# An antibody Fv against endoribonuclease L-PSP

Our starting design was an antibody Fv that sat on endoribonuclease L-PSP, from Pseudomonadota, almost entirely through its heavy chain. Every structure and every change in binding we will discuss was computed, and none was measured.

The target: MEIKRLEPGKRMSEAVVYNHVAYLAGQIPEDTSKGPADQTRQVLAAIDSVLAKLGSDKSKLLSATVYLSNIGNFAAMNEAWDAWVSPGNPPARATVEARLASPDILVEIVVTAAV

The starting design: VH: EVQLVESGGGLVQPGGSLRLSCAASGFTVGLETMNWVRQAPGKGLEWVGEIKDQAKDGTTHYAESVKGRFTISRDDSKNSLYLQMNSLKTEDTAVYYCARIQPVTRRRPLYDAPEEPWGQGTTVTVSS VL: DIVMTQTPLSLSVTPGQPASISCKSSQSLVSSNGHTNLNWVLQKPGQSPQRLIYEVSYRDSGVPDRFSGSGSGTDFTLKISRVEAEDVGVYYCMQLLSLITFGQGTKLEIK

Predicted structure:
Amino acid sequence: MEIKRLEPGKRMSEAVVYNHVAYLAGQIPEDTSKGPADQTRQVLAAIDSVLAKLGSDKSKLLSATVYLSNIGNFAAMNEAWDAWVSPGNPPARATVEARLASPDILVEIVVTAAV
Amino acid sequence: EVQLVESGGGLVQPGGSLRLSCAASGFTVGLETMNWVRQAPGKGLEWVGEIKDQAKDGTTHYAESVKGRFTISRDDSKNSLYLQMNSLKTEDTAVYYCARIQPVTRRRPLYDAPEEPWGQGTTVTVSS
Amino acid sequence: DIVMTQTPLSLSVTPGQPASISCKSSQSLVSSNGHTNLNWVLQKPGQSPQRLIYEVSYRDSGVPDRFSGSGSGTDFTLKISRVEAEDVGVYYCMQLLSLITFGQGTKLEIK
Repeated sequence: MEIKRLEPGKRMSEAVVYNHVAYLAGQIPEDTSKGPADQTRQVLAAIDSVLAKLGSDKSKLLSATVYLSNIGNFAAMNEAWDAWVSPGNPPARATVEARLASPDILVEIVVTAAV
Repeated sequence: EVQLVESGGGLVQPGGSLRLSCAASGFTVGLETMNWVRQAPGKGLEWVGEIKDQAKDGTTHYAESVKGRFTISRDDSKNSLYLQMNSLKTEDTAVYYCARIQPVTRRRPLYDAPEEPWGQGTTVTVSS
Repeated sequence: DIVMTQTPLSLSVTPGQPASISCKSSQSLVSSNGHTNLNWVLQKPGQSPQRLIYEVSYRDSGVPDRFSGSGSGTDFTLKISRVEAEDVGVYYCMQLLSLITFGQGTKLEIK
């Protein structure tokens, strides 16, 4: 099977496709001045954008790992997630607390999807 | 390593045709917007045209100076980009580059921008 | 088409001295998502063009910090704080908001 790379740099690719599965780089919010629900919406929109470039969409999500800087933001993250997730097509999801690359980043999401 | 290699340049008479090739390695051309850019002798860079990624159905756009005469295509099985040049004019004489040029649209901490490879160029000379 | 105008078109600089290149666009380069689609490209003698700066001010990997970009909307500047011999070449501003267009180029020479 051929490995396809979207937007590779020297250290990372935006996405990698192998054997009909897309592996997306972790997505983070652009405007980190906003609260956790808004930051989550930004991340989910970025996921939509990358999936579209690959000819996929959120109805084809396989897995999602949600990293929160503070697990207390779980409900706010779910506010955005529940409004966005494809009805009847939820991915296998884990949500954990982690220290993210910058203190103003409240959420990062890593997904895989069928393509 | 991300790399682009152009080929197919040469000498051709006005009114003639020529097909340039661009072979890519280290990334998938069908997932990217790809561009042709040319440089006439002693002149600046001039954008020739683009072919959008496959999610945009490979839509093409061209500079007004080449519209109707040049066609960009892609062969995903060969990971290659092509420029078909018809009805060539002396003003089409240039070094032709293929390049992956797209806006960097997302920021990340410790951000590494995607590479912007350019080929080495292939020379097209149109003269009688 | 978006017209990109560079000044000066030629620049001769004593080594160690600063250099400044202006680029003006015929319309705002700010996209609907708030990004400013202005890059700087360097073509060294005998070489293919290479990206130097993206999105106004972000240096590409391996670009020395003596290069800096600034500007907003329609007015952009590339500065070299101390010019070195390896900096010779032609500098282009390039817009990516719509169909790509380049400035005329600024040839930097050492005197």

Binder residues carry H: or L: for the heavy or light chain, and target residues have no prefix. Numbering is sequential along each chain.

CDR-H3 reached across a set of charged target loops, with H:R106 and H:R108 pairing with E14, and H:D112 with R11. Nearby, H:V2, H:F27 and H:E115 gathered around P8. H:L31 lay against L6 and L54, H:A55 met K53, and L:H35 hydrogen-bonded to E30. Each variant was compared with its parent sequence, the best design up to that point.

## 1. H:D112I

We begin in CDR-H3, where isoleucine replaced the aspartate salt-bridged to R11. Through H:D112I, the binder's predicted affinity fell sharply. The complex could no longer be placed reliably, so we can only infer that a branched hydrocarbon was ill suited to this polar spot.

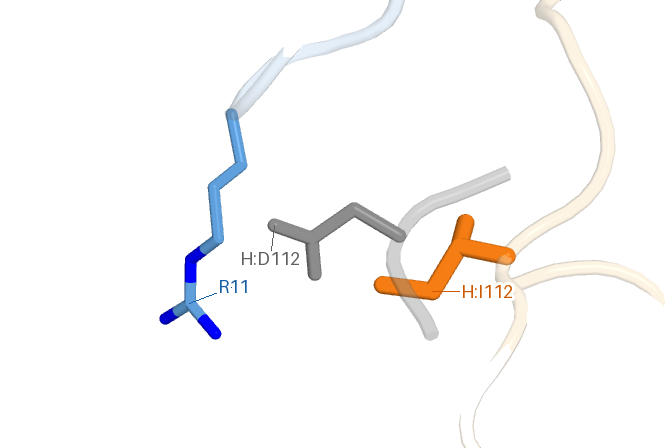
H:D112I beside R11, with the old side chain in gray, the new one in orange and the target in blue. In every panel, a dashed line is a polar contact in that particular model; the description keeps to bonds found in a majority of the models.

## 2. H:P114V

The proline at H:114 rested against E7, and here it became valine. With H:P114V, the modelled complex seemed more loosely bound. Valine still met E7, and H:R100 gained contact with P8, so the cost may have come from losing proline's constraint on the backbone.

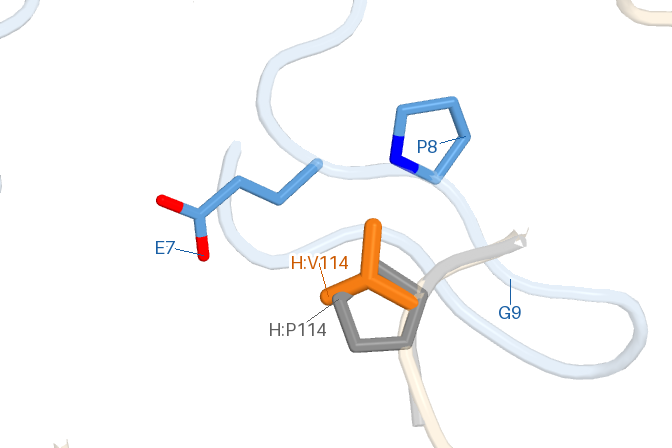
H:P114V with target E7, P8 and G9.

## 3. H:R107K

H:R107, whose backbone hydrogen-bonded to E30, was exchanged for lysine. Carrying H:R107K, the binder was expected to attach about as firmly as before. Lysine found no lasting partner, while H:Y111 came against I28, perhaps compensating. The mutation was not kept.

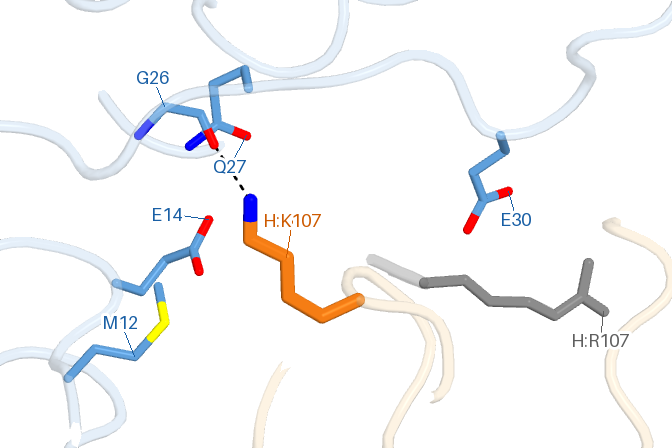
H:R107K with target M12, E14, G26, Q27 and E30.

## 4. H:P114H

Now back to the proline against E7, this time replaced by histidine. Introduced into the binder, H:P114H severely compromised the predicted affinity. No dependable arrangement of the complex emerged. Plausibly, a bulky ring added crowding to the loss of proline's rigidity.

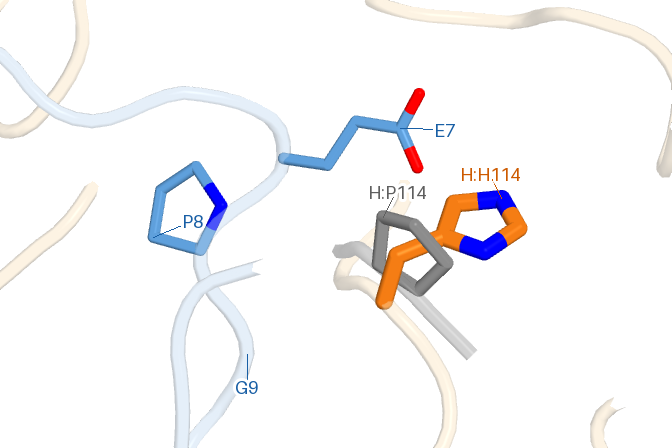
H:P114H with target E7, P8 and G9.

## 5. H:P114G

What about glycine, which removed the side chain lying against E7 altogether? H:P114G: a worse binder, by prediction. Glycine only grazed E7, P8 and G9, although L:H35 settled against E30. Taken together, the three substitutions suggested that proline supplied both a compact fit and a useful backbone shape.

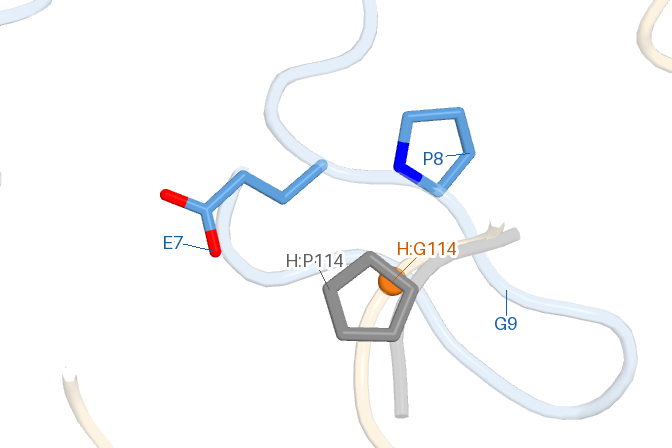
H:P114G with target E7, P8 and G9.

## 6. H:P109R

The starting design was still the parent sequence when another CDR-H3 proline, lying against A101 and I105, became arginine. Through H:P109R, the computed affinity rose greatly, and this variant became the parent sequence.

Notice that the arginine itself made no persistent contact with the target. Instead, the binder shifted. H:T28 formed a backbone-to-backbone hydrogen bond with R5, H:E32 leaned on L6, and H:Q54 hydrogen-bonded to the backbone of K53. The salt bridges from H:R106 to E14 and from H:D112 to R11 were lost, as was the bond from H:R107 to E30. Replacing this proline may have let the loop rearrange, seating CDR-H1 and CDR-H2 better.

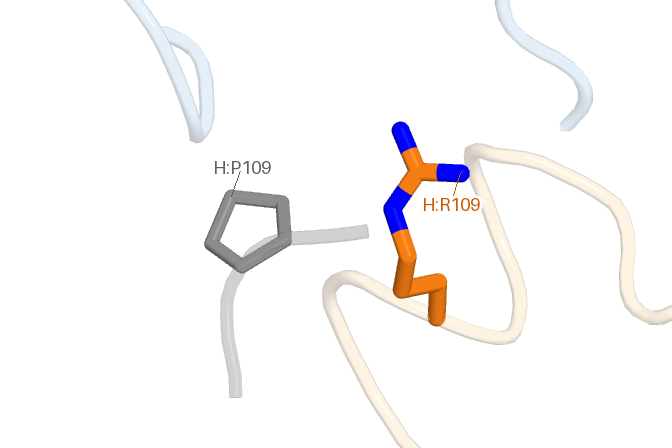
H:P109R, with the old binder laid onto the new pose and no target residue near enough to draw.

## 7. H:R100L

In the new parent sequence, H:R100 hydrogen-bonded to the backbone of P8, and this variant put leucine there. With H:R100L, the predicted complex seemed about as tightly bound. Leucine made no sustained contact, and H:E32 came away from L6. The bond to P8 was apparently dispensable, but the parent sequence stayed unchanged.

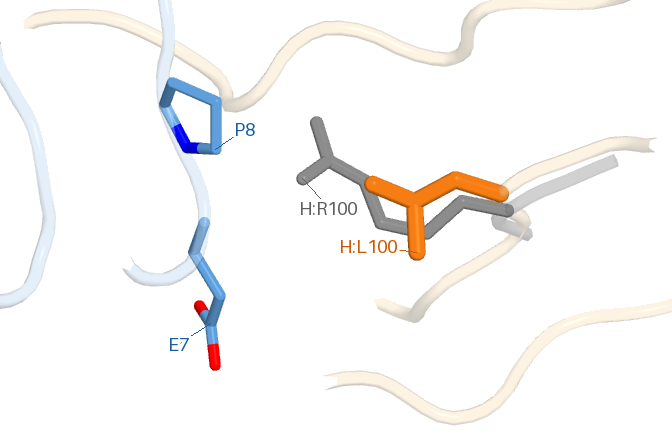
H:R100L with target E7 and P8.

## 8. H:D53I

Over in CDR-H2, H:D53 lay against the target's K53 and was changed to isoleucine. Carrying H:D53I, the binder was predicted to attach far less firmly. Isoleucine still touched K53, but the contacts recently gained by H:T28, H:E32 and H:Q54 all disappeared. A small acid beside that lysine may have helped position the binder in a way that hydrocarbon could not.

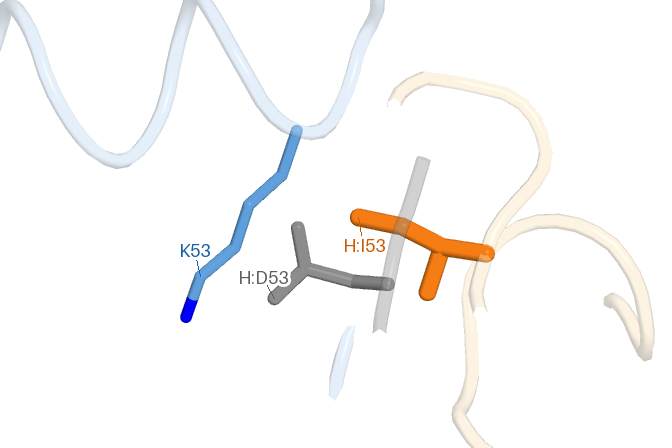
H:D53I with target K53.

## 9. H:E32N

H:E32 touched L6 and E7 and hydrogen-bonded to the backbone of E7, bringing two negative charges close together. Its replacement was the shorter, neutral asparagine. Once introduced, H:E32N gave a modelled affinity that was badly compromised.

The hydrogen bond survived, but the binder moved. H:T28 gained a bond to the backbone of R5, H:R106 paired with E14, and H:L110 met A101. Meanwhile, H:Q54 lost its bond to K53, H:A55 left A52, and H:Q102 left E7. Glutamate's reach probably mattered more than any repulsion it caused.

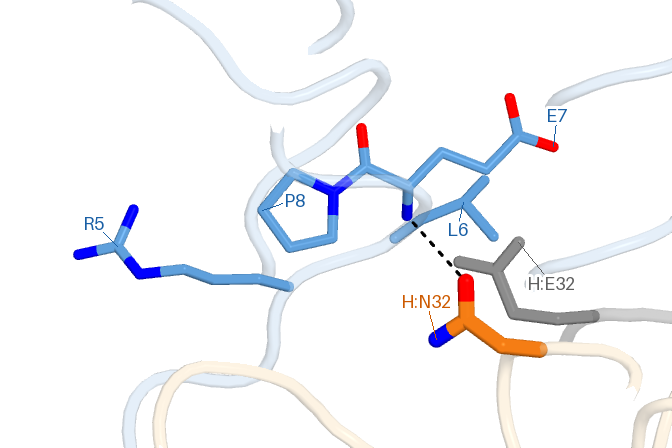
H:E32N with target R5, L6, E7 and P8.

## 10. H:L31W

Next door, the leucine touching L6 and L54 became tryptophan. H:L31W: a better predicted binder, and the new parent sequence. The indole kept both contacts and extended to K4, R5, V17 and K53, while H:D112 gained contact with K10. The broad ring likely covered more nonpolar surface where the target's strands meet its helix, including the hydrocarbon stems of charged side chains.

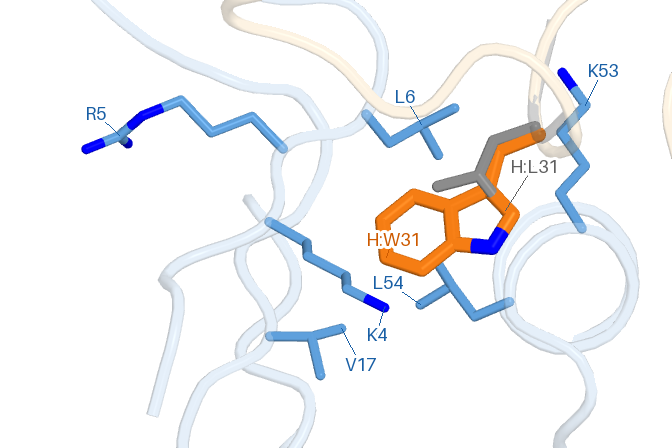
H:L31W with target K4, R5, L6, V17, K53 and L54.

## 11. H:Y111W

Tryptophan was next placed at H:111, where tyrosine rested on A101. With H:Y111W, the computed complex seemed about as tight as its parent. The residue now made a backbone hydrogen bond to R11 in place of the A101 contact, and H:R106 no longer lay against E30. This looked like an even trade, and it was not carried forward.

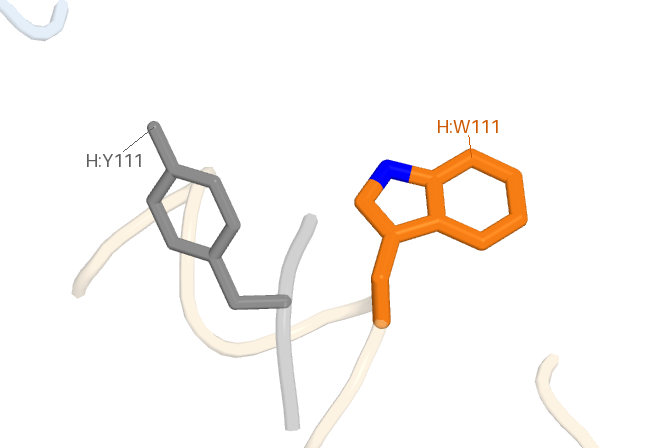
H:Y111W, with the old binder laid onto the new pose and no target residue near enough to draw.

## 12. H:W31Q

Glutamine then replaced the tryptophan spanning K4, R5, L6, V17, K53 and L54. Carrying H:W31Q, the binder was expected to attach less firmly. Glutamine merely brushed L6, K53 and L54, and H:T28 lost its backbone bond to R5. Along with the leucine comparison, this suggested a patch that rewarded a large hydrophobic surface.

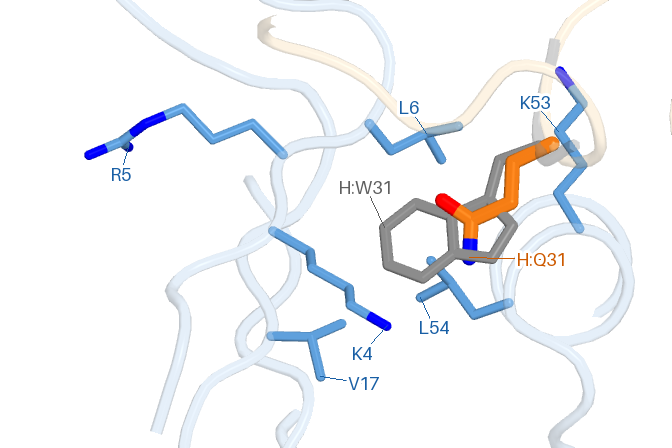
H:W31Q with target K4, R5, L6, V17, K53 and L54.

## 13. H:R108N

H:R108 formed salt bridges with E7 and E14, hydrogen-bonded to the backbones of E7 and M12, and lay along M12. Here it became asparagine. Introduced into the binder, H:R108N compromised the predicted affinity.

Asparagine scarcely reached M12 and E14, and H:R106 lost its hold on E30 and its hydrogen bond to T32. New contacts from H:L110 to A101 and from H:D112 to R11 did not make up the difference. Bridging the two glutamates presumably required arginine's length and charge.

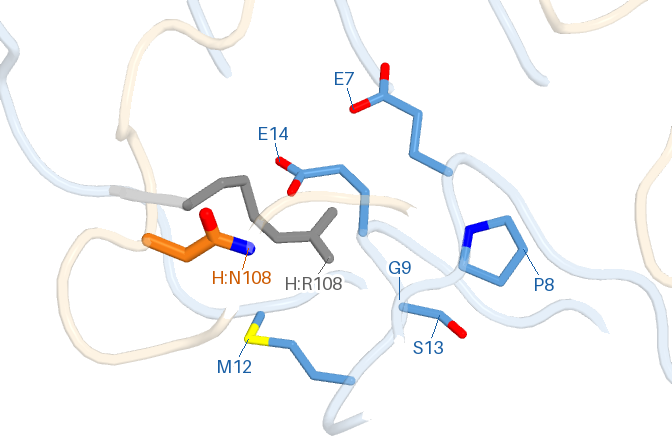
H:R108N with target E7, P8, G9, M12, S13 and E14.

## 14. H:Q102E

The glutamine at H:102 touched E7, and this mutation turned its amide into an acid. Modified through H:Q102E, the binder held roughly steady in computed affinity. Glutamate formed a salt bridge with K53 but sat near the like charge of E7. H:R100 also lost its bond to P8, and H:E115 its salt bridge with K10. Gains and losses seemingly cancelled, and glutamine stayed.

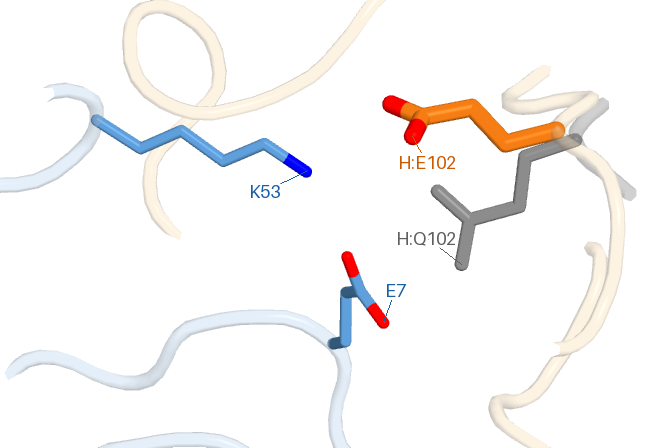
H:Q102E with target E7 and K53.

## 15. H:T28M

H:T28, bonded backbone to backbone with R5, became methionine. With H:T28M, the modelled complex seemed about as tightly bound. Methionine lay against K4, and H:E32 was no longer close to the charge of E7. That may have offset losing the R5 bond and the contacts from H:R100 to P8 and H:Q102 to E7. Threonine was retained.

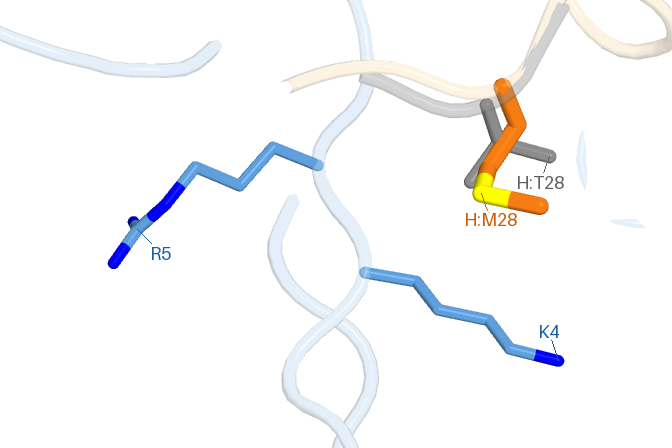
H:T28M with target K4 and R5.

## 16. H:F27V

The phenylalanine resting on P8 was trimmed to valine. Carrying H:F27V, the binder was predicted to attach with much the same firmness. Valine only skimmed R5 and P8, and the contacts from H:T28 to R5, H:R100 to P8 and H:Q102 to E7 were lost. The contacts do not explain why this cost so little. The mutation was not kept.

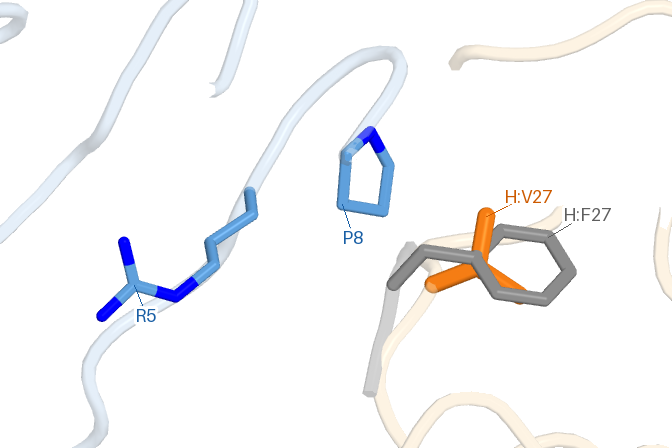
H:F27V with target R5 and P8.

## What this target wants from a binder

The best design was H:L31W+H:P109R, predicted to bind far better than the start, with a confidently modelled interface.

Its sequence: VH: EVQLVESGGGLVQPGGSLRLSCAASGFTVGWETMNWVRQAPGKGLEWVGEIKDQAKDGTTHYAESVKGRFTISRDDSKNSLYLQMNSLKTEDTAVYYCARIQPVTRRRRLYDAPEEPWGQGTTVTVSS VL: DIVMTQTPLSLSVTPGQPASISCKSSQSLVSSNGHTNLNWVLQKPGQSPQRLIYEVSYRDSGVPDRFSGSGSGTDFTLKISRVEAEDVGVYYCMQLLSLITFGQGTKLEIK

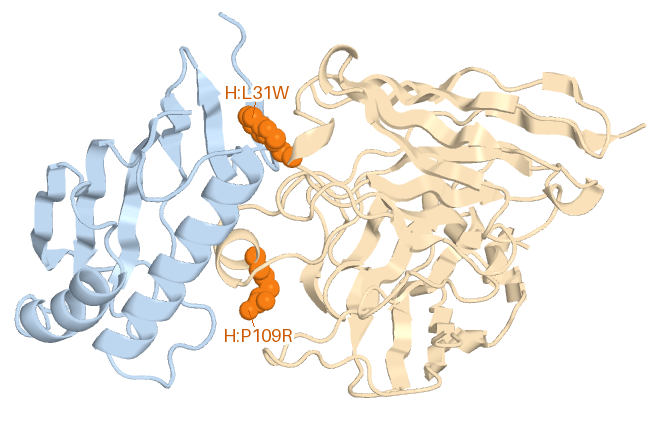
The whole final complex, with the target in pale blue, the binder in pale orange and the side chains of H:W31 and H:R109 as orange spheres.

So what should we take away? The predictions favored a broad aromatic at H:31, over L6, V17 and L54, and a long, positive side chain at H:108, between E7 and E14. They favored keeping the acids H:E32, H:D53 and H:D112, the last of which ended up hydrogen-bonded to the backbone of K10, R11 and M12. Each acid, though, was compared with only one alternative.

Loop shape appeared to matter too. The predictions preferred proline at H:114 to every replacement tried, yet strongly preferred arginine to proline at H:109, apparently through how the whole binder sat. H:27, H:28, H:100, H:102 and H:111 each tolerated a substitution, as did H:107 in the starting pose.

What the predictions advise against is putting branched hydrocarbons in place of those aspartates, using smaller amides at H:31 or H:108, and shortening and neutralizing H:E32 just because it lies near a like charge.